The target was the retrotransposon gag domain-containing protein from Austropuccinia psidii MF-1.

Target sequence: MDNPYHPDDIKPDAMLGNKARSPSQYQDGDNMSYSEKEALKQLPEASSCPKFSGTGEYDHMELIDYIDGLFIDVPSIPDYWITARINTEFEGHASIWYTEMKEIHGKRNLPWWKSQIIQKYSNGTWIWQKTMSFENDKYSVDKDPYKWCLRQSKRLKAIDPQMNIRMRNHQLVTQLQGEL

Starting Fv, with the heavy chain (HC) and light chain (LC) each numbered sequentially: VH: QVQLPESGPRLVKPSETLSLTCSVSGESISNEYSTWTWIRQHPGKGLEWIGNIKVYQPATYSPSLKTRLTISIDTSKNQFYLRLNSATAADTAVYYCARYADIEDEDTGTWEVKPVWGQGTTVTVSS VL: DIVMTQSPLSLPVTPGEPASISCRSSQSPNLPLRNIVVDWYLQKPGQSPQLLIYLTSDRLSGVPDRFSGSGSGTYFTLKISRVEAEDVGVYYCMQDYMSKWTFGQGTKVEIK

In silico complex, binder last:
Amino acid sequence: MDNPYHPDDIKPDAMLGNKARSPSQYQDGDNMSYSEKEALKQLPEASSCPKFSGTGEYDHMELIDYIDGLFIDVPSIPDYWITARINTEFEGHASIWYTEMKEIHGKRNLPWWKSQIIQKYSNGTWIWQKTMSFENDKYSVDKDPYKWCLRQSKRLKAIDPQMNIRMRNHQLVTQLQGEL
Amino acid sequence: QVQLPESGPRLVKPSETLSLTCSVSGESISNEYSTWTWIRQHPGKGLEWIGNIKVYQPATYSPSLKTRLTISIDTSKNQFYLRLNSATAADTAVYYCARYADIEDEDTGTWEVKPVWGQGTTVTVSS
Amino acid sequence: DIVMTQSPLSLPVTPGEPASISCRSSQSPNLPLRNIVVDWYLQKPGQSPQLLIYLTSDRLSGVPDRFSGSGSGTYFTLKISRVEAEDVGVYYCMQDYMSKWTFGQGTKVEIK
């Protein structure tokens, strides 16, 4: 089996125990267990799932979260099946962008696509809008503190996907202290 | 115990690609709570950050190096890499790899950091 | 781009006396994530850098309590309450802004 990863691809985690895929295991799904094959049949059809357009309230980070969760019960799935499913999750201007990226770069793995989606759509205007939402959503006693923390954490992850947990928690605690 | 030996050619010719490997032992590189980092230090100068990467995330890069720079992870080899194209004498430095792990202190519920640095490897860019 | 400016750049000290190093971030108030934090490092002669303080004021486990960090806004300070001979080296502040790091130019601390 040829190495399925382009030299510039972000390598998948082979060290996640028995659930991670190694490059030497890329086959046409022959390695999936019976329970995985049954879970695959129960996946939502692509036509019933929200499409990412590059605009509107369904954003690229929600698309990434959706893709990450879609195959949670099929850990042996070949990467190219996941990337083929991504093809059906785009519409509008995002579909045009996706098609152009495929033509330029050829076959790429899921980590590479996530990286490209983030680079394209986490632009300065979008980050600024998320930052303003974070700063303007001040905690007050009439808000559910658990829901407030969850949405503020999601905003921080969108602003900086690599933000470490200690920094994220510090930003939340400081914002809470600044309001109280 | 986590160890991060750096390896690669110690002499690089101008215009060629500077390539370094950080080999990770004592921890899986696929830890989502860990940040993998390259830092350099020019002779007689201070620290300069090169870039960061987390598994399954795009790398972040120093703006001054971004156009020439690639950082990547190979989870199957438990290694991460630095690639700096079009090397010049200005790239002569000691290069460090490092890991920063977020660890929850269960007694306090707070998050701490556990850094580990490599010993550094000197790369000279000279004809 | 963010620049971290340290003062002083050279700090001769007498053992047993206090020492103070300052660091200023150039981050514009127009940039997002206005709650700035700073980390502090010590690089002893011939060694790799070591983290002392993170998130402005939190000491790394094993760092003596004579080291303390403080600051807010764009101005930050590392203090050593009683300098010891083992504290010599170069101290760096660092800001992590959206997973991009900027080091200060360093402060060389040495015994008079």

All structures and effects on binding described here were computed predictions of the interface, not measurements.

## Round 1

HC Thr60His and HC Tyr100His together were predicted to weaken binding sharply. Thr60, in CDR-H2, had only grazed target Gln162, and Tyr100, in CDR-H3, had only grazed target Arg166. The variant could not be placed reliably on the target. Such faint original contacts did not explain the size of the drop, and the starting design remained the parent sequence.

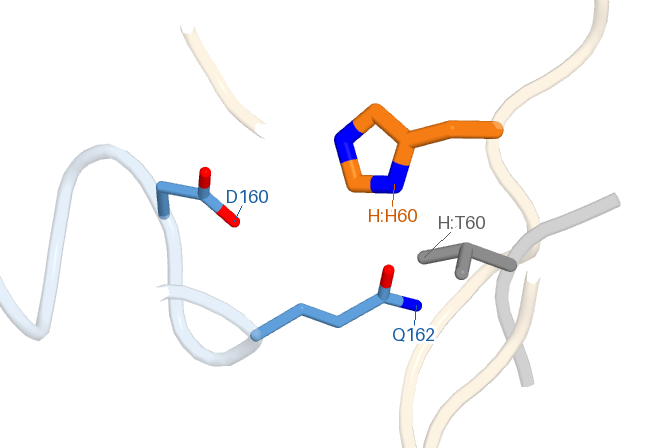
HC Thr60His near target Asp160 and Gln162, with the old side chain in gray, the new one in orange and target residues in blue. Each close-up shows one of several predicted models, with close polar atoms joined by dashes; the text goes by what most predictions agree on, which may be fewer bonds.

## Round 2

HC Trp111Glu with LC Ser99Ala scored far below the parent sequence. Trp111 in CDR-H3 had rested against target Ile165, while Ser99 in CDR-L3 had hydrogen bonded to target Asp160, partly through backbone. No dependable binding mode emerged for the variant. Glutamate put a charge where a hydrophobic ring had been, and alanine removed a hydroxyl, so either could have been responsible. Both were dropped.

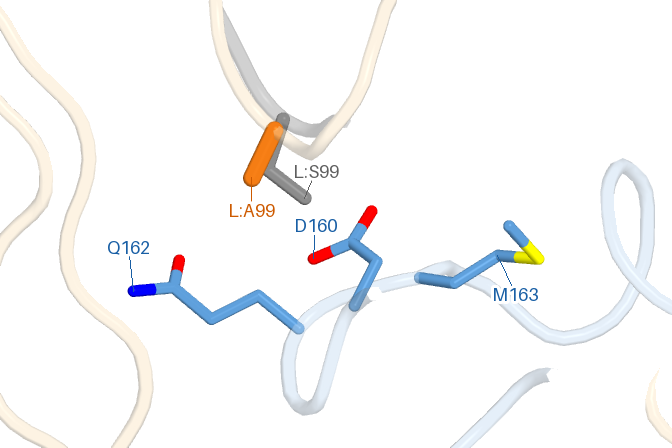
LC Ser99Ala, overlaid on the parent pose, with target Asp160, Gln162 and Met163.

## Round 3

Predicted binding was reduced by LC Leu33Val and LC Leu55Ile, and neither was kept. In CDR-L1, Leu33 had leaned on target Ile159, whereas the shorter valine only brushed it and its neighbors. In CDR-L2, Ile55 retained leucine's contacts with target Arg166 and His170 but lost Met167.

The pose shifted as well. Target Arg166 gave up its salt bridge to HC Asp102 and its contact with HC Val113, gaining a salt bridge to LC Asp58 and a backbone hydrogen bond with HC Trp111. The beta-branched replacements may have filled these nonpolar patches less well than leucine.

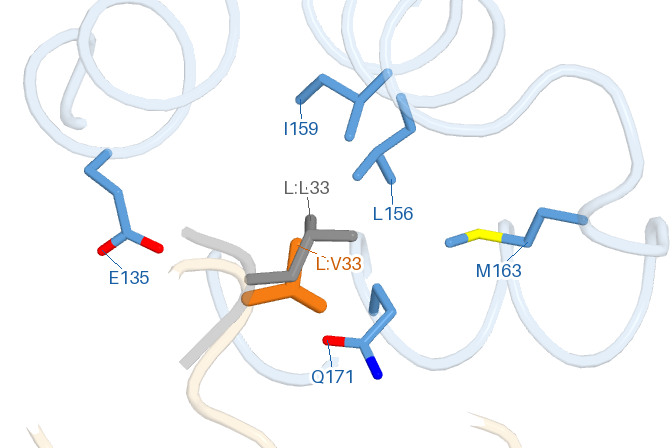
LC Leu33Val among target Glu135, Leu156, Ile159, Met163 and Gln171.

## Round 4

The CDR-H3 pair HC Asp102Glu and HC Glu112Leu was predicted to weaken binding greatly and was discarded. Asp102 had touched target Asn164 and Ile165, hydrogen bonded to the Ile165 backbone and formed a salt bridge with Arg166. Glu112 had no persistent target contact. The variant's placement was uncertain. Glutamate's extra methylene may have moved the carboxylate out of position, although an effect of Leu112 on loop shape could not be excluded.

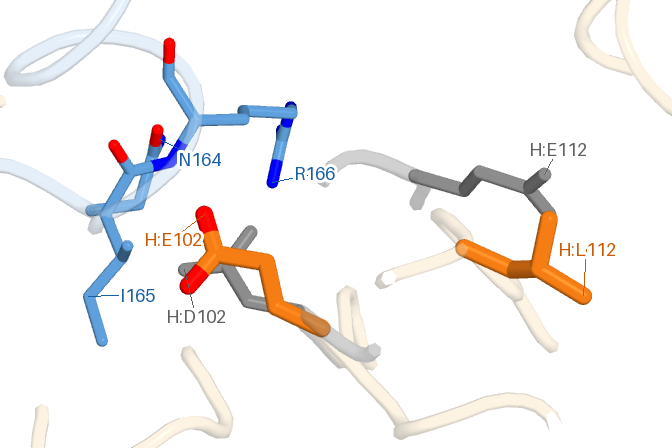
HC Asp102Glu and HC Glu112Leu, overlaid on the parent pose, with target Asn164, Ile165 and Arg166.

## Round 5

With HC Lys54Thr and LC Ser99Arg, predicted binding fell steeply, so the parent sequence stood. Lys54 in CDR-H2 had lain against target Gln162, and Ser99 had supplied the hydrogen bonds to target Asp160. No convincing complex was obtained. Arginine could in principle pair with aspartate, but it may have been too bulky here, while threonine may have been too short to reach Gln162.

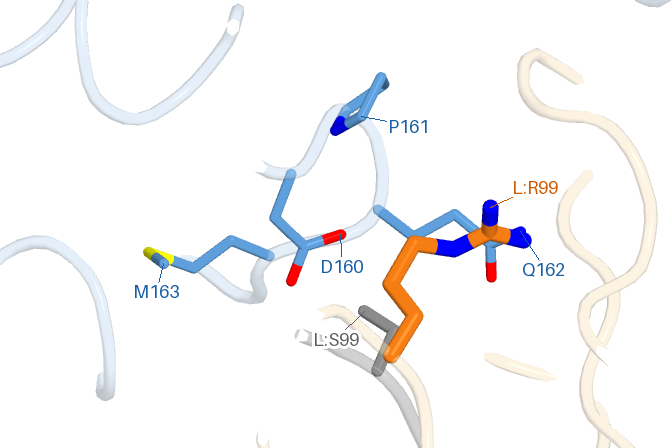
LC Ser99Arg, overlaid on the parent pose, beside target Asp160, Pro161, Gln162 and Met163.

## Round 6

HC Asn52Asp plus LC Leu31Ile scored well below the parent sequence and was set aside. Asn52 in CDR-H2 had made only glancing contact with target Gln162, as had Leu31 in CDR-L1 with target Trp128. The variant had no trustworthy pose, and the contacts offered little explanation. A new charge or altered branching might have disturbed the loops themselves.

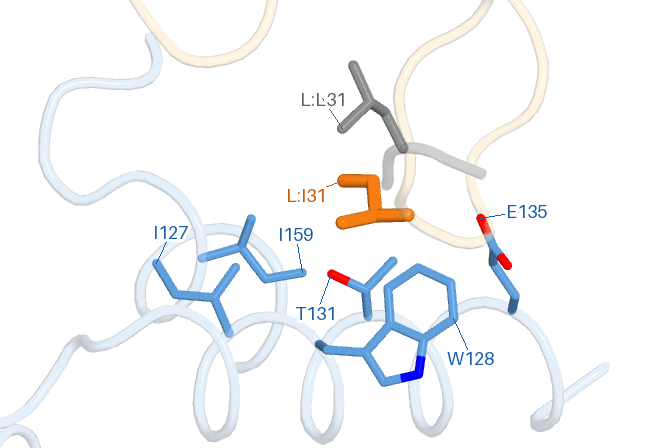
LC Leu31Ile, overlaid on the parent pose, near target Ile127, Trp128, Thr131, Glu135 and Ile159.

## Round 7

Combining HC Ala59Val with HC Asp102Leu greatly reduced predicted binding. Ala59 in CDR-H2 had scarcely reached target Gln162, whereas Asp102 had engaged both Arg166 and the Ile165 backbone of the target. The variant could not be positioned with confidence. Leucine resembles aspartate in shape but can form neither polar interaction, making it the likelier cause. Neither mutation was retained.

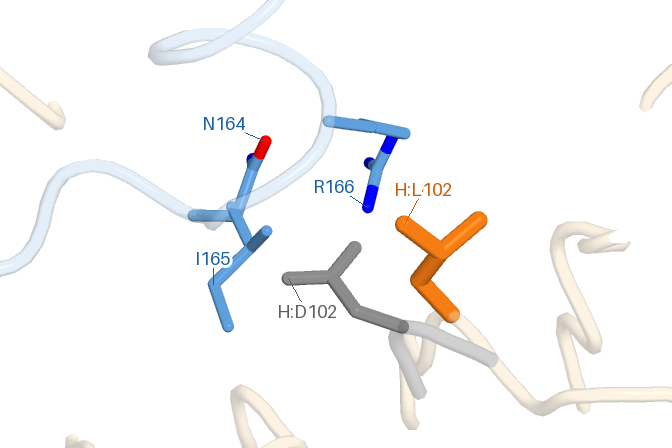
HC Asp102Leu, overlaid on the parent pose, with target Asn164, Ile165 and Arg166.

## Round 8

HC Gln57Leu and LC Arg34Lys were predicted to strengthen binding, and this variant became the parent sequence. In CDR-H2, Gln57 had contacted target Pro161 and Gln162, while leucine kept only Gln162. In CDR-L1, Arg34 had formed a salt bridge with target Glu135, but lysine found no lasting partner. The pose moved, bringing HC Thr60 against Gln162.

Since both mutated sites lost contacts, the contact pattern did not readily account for the gain. It did suggest that the Glu135 salt bridge was dispensable.

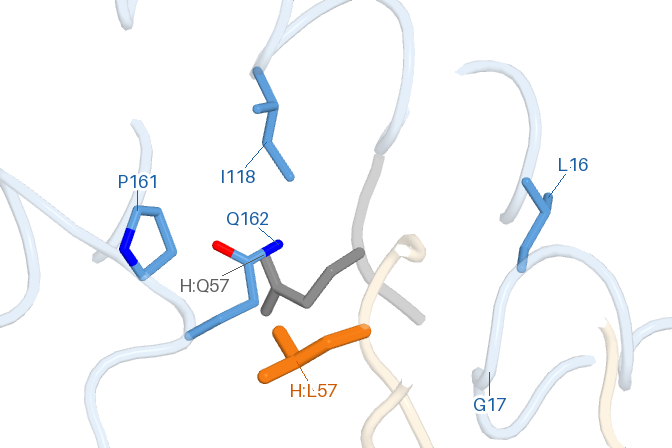
HC Gln57Leu with target Leu16, Gly17, Ile118, Pro161 and Gln162.

## Round 9

HC Leu57Trp with HC Tyr100Asp scored above the parent sequence, and both were carried forward. Where leucine had reached only target Gln162, tryptophan also lay against Ile64, Lys114, Ile118 and Pro161. Asp100 replaced tyrosine's marginal contact with a salt bridge to target Arg166.

In the shifted pose, HC Tyr56 gained contact with target Phe71 and a backbone hydrogen bond with Lys114, and HC Pro58 met Pro111. HC Thr60 left target Gln162, LC Met98 left Ile127, and LC Ser99 lost its backbone hydrogen bond with Asp160. The large indole plausibly filled a mostly nonpolar site while the aspartate complemented Arg166, but their contributions could not be separated.

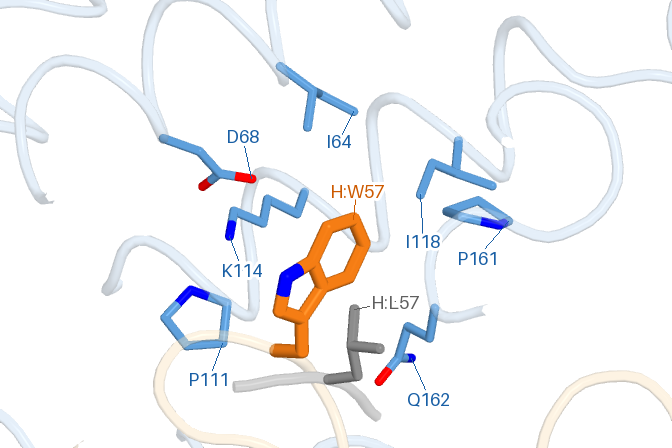
HC Leu57Trp among target Ile64, Asp68, Pro111, Lys114, Ile118, Pro161 and Gln162.

## Round 10

Predicted binding was improved by HC Ser30Ile and HC Glu32Lys, both in CDR-H1, and they joined the parent sequence. Position 30 had no stable target contact as either serine or isoleucine. Glu32 had only skimmed target Ile72, while lysine settled against it as the pose adjusted. Lysine's longer aliphatic stretch may have suited that hydrophobic residue, though Ile30 could have helped indirectly.

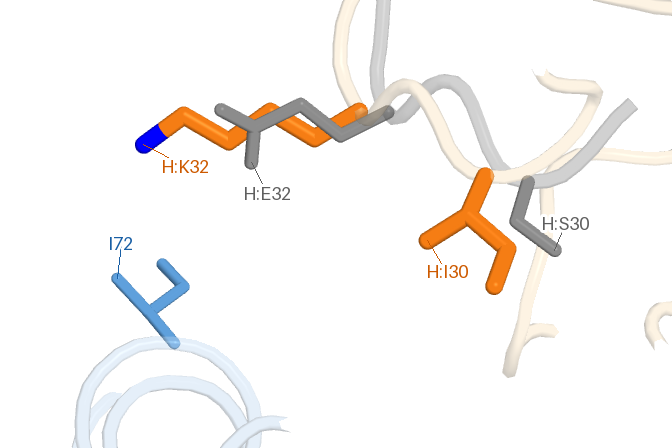
HC Glu32Lys and HC Ser30Ile with target Ile72.

## Round 11

HC Tyr56Glu and HC Asp100Gly were together predicted to weaken binding substantially, and were not adopted. Glu56 preserved the backbone hydrogen bond with target Lys114 but lost tyrosine's contact with Phe71. Glycine at 100 eliminated a salt bridge to target Arg166.

As the pose changed, HC Tyr33 lost target Ile165 and HC Ala101 lost its backbone hydrogen bond with Arg166. HC Lys54 traded its packing against target Gln162 for a hydrogen bond to that residue's backbone, and HC Asp102 picked up packing and a hydrogen bond with Asn164. These gains apparently could not offset the lost aromatic contact and charge pairing.

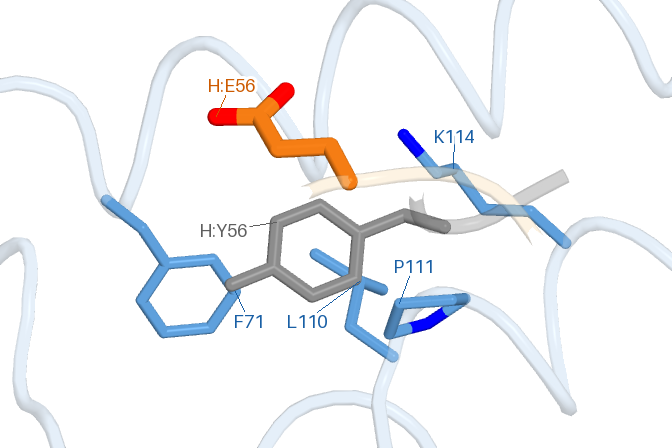
HC Tyr56Glu near target Phe71, Leu110, Pro111 and Lys114.

## Round 12

HC Trp111Phe and LC Ser99Thr left predicted binding essentially unchanged, and the parent sequence was retained. Phenylalanine covered target Ile165 as tryptophan had. Ser99 by now only brushed target Asp160 and Gln162, and threonine sat against Gln162 in a shifted pose. Unlike the replacements in rounds 2 and 5, these preserved an aromatic ring and a small hydroxyl side chain, which may be why they were tolerated, although the background sequence also differed.

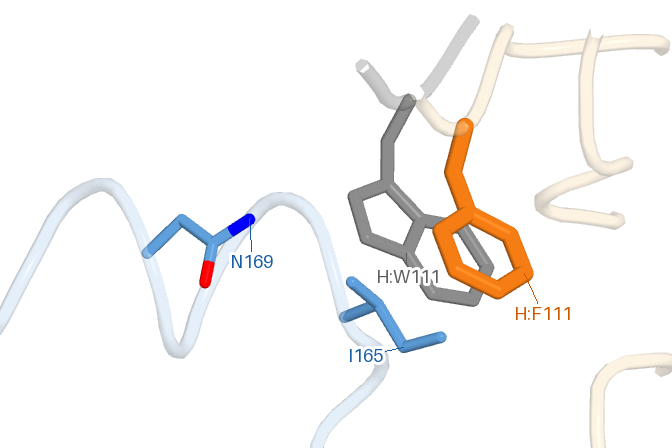
HC Trp111Phe with target Ile165 and Asn169.

## Round 13

The variant carrying HC Lys32Phe and HC Asp102Phe scored far below the parent sequence and was abandoned. Lys32 had rested on target Ile72. Asp102 had nestled against target Ile165 and Arg166, still making its hydrogen bond and salt bridge. No reliable pose was found. Phenylalanine at 102 added bulk and removed the carboxylate, echoing the earlier losses at this site, though Phe32 may have contributed.

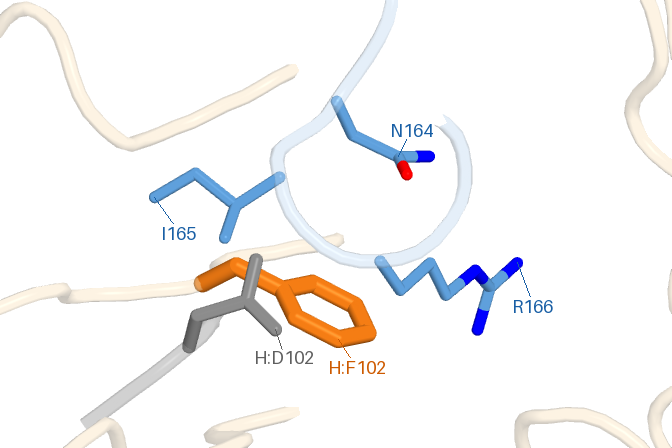
HC Asp102Phe beside target Asn164, Ile165 and Arg166.

## Round 14

LC Asn35Ser with LC Leu55Arg scored about level with the parent sequence and did not replace it. In CDR-L1, Asn35 had hydrogen bonded to target Gln171 and Thr174 and lain against Thr174. Serine kept only the backbone hydrogen bond with Gln171 and added a hydrogen bond to His170. Arg55 lost leucine's contact with target His170 but stayed against Arg166 and hydrogen bonded to its backbone. The new polar contacts may have balanced those lost.

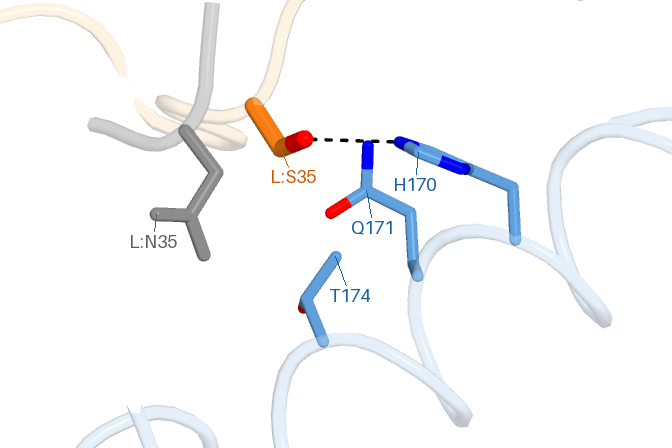
LC Asn35Ser with target His170, Gln171 and Thr174.

## Final design

The best design came from round 10 and carried HC Ser30Ile, Glu32Lys, Gln57Trp and Tyr100Asp, together with LC Arg34Lys. Its interface was modelled with confidence, and its predicted binding was far better than that of the starting design.

Final sequence: VH: QVQLPESGPRLVKPSETLSLTCSVSGESIINKYSTWTWIRQHPGKGLEWIGNIKVYWPATYSPSLKTRLTISIDTSKNQFYLRLNSATAADTAVYYCARDADIEDEDTGTWEVKPVWGQGTTVTVSS VL: DIVMTQSPLSLPVTPGEPASISCRSSQSPNLPLKNIVVDWYLQKPGQSPQLLIYLTSDRLSGVPDRFSGSGSGTYFTLKISRVEAEDVGVYYCMQDYMSKWTFGQGTKVEIK

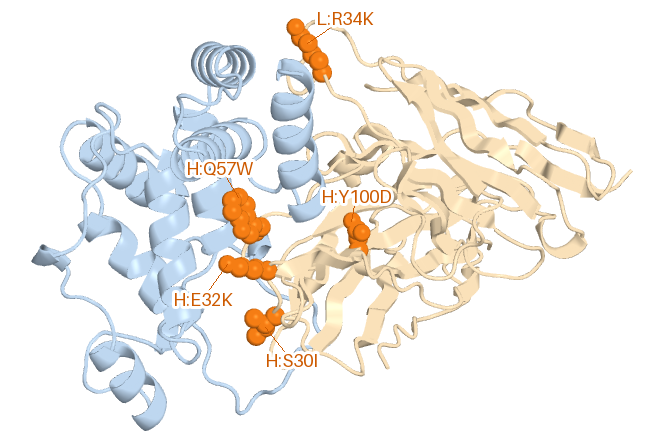
The whole final complex, with the target in pale blue, the binder in pale orange and side chains that differ from the start as orange spheres.

## What the target wanted

The predictions favored short acidic side chains at HC 100 and 102 facing target Arg166, with Asp102 also reaching the Ile165 backbone. They favored aromatics around that polar center: HC Tyr33 and either tryptophan or phenylalanine at HC 111 against target Ile165, HC Tyr56 against Phe71, and HC Trp57 in the site bounded by Ile64, Lys114, Ile118, Pro161 and Gln162. HC Lys32 and Lys54 laid long side chains against target Ile72 and Gln162, respectively.

On the light chain, Pro32, Leu33 and Met98 provided nonpolar cover for target Ile159, and Val37 did so for Met167 and His170. Small polar residues suited LC 35 and 99, and LC 55 accommodated leucine or arginine.

The predictions disfavored variants that replaced HC Asp102, even with glutamate, put glutamate at HC 56 or 111, removed the acid at HC 100, or introduced beta-branching at LC 33 and 55. Because every mutation was tested with a partner, these preferences remained inferences from pairs.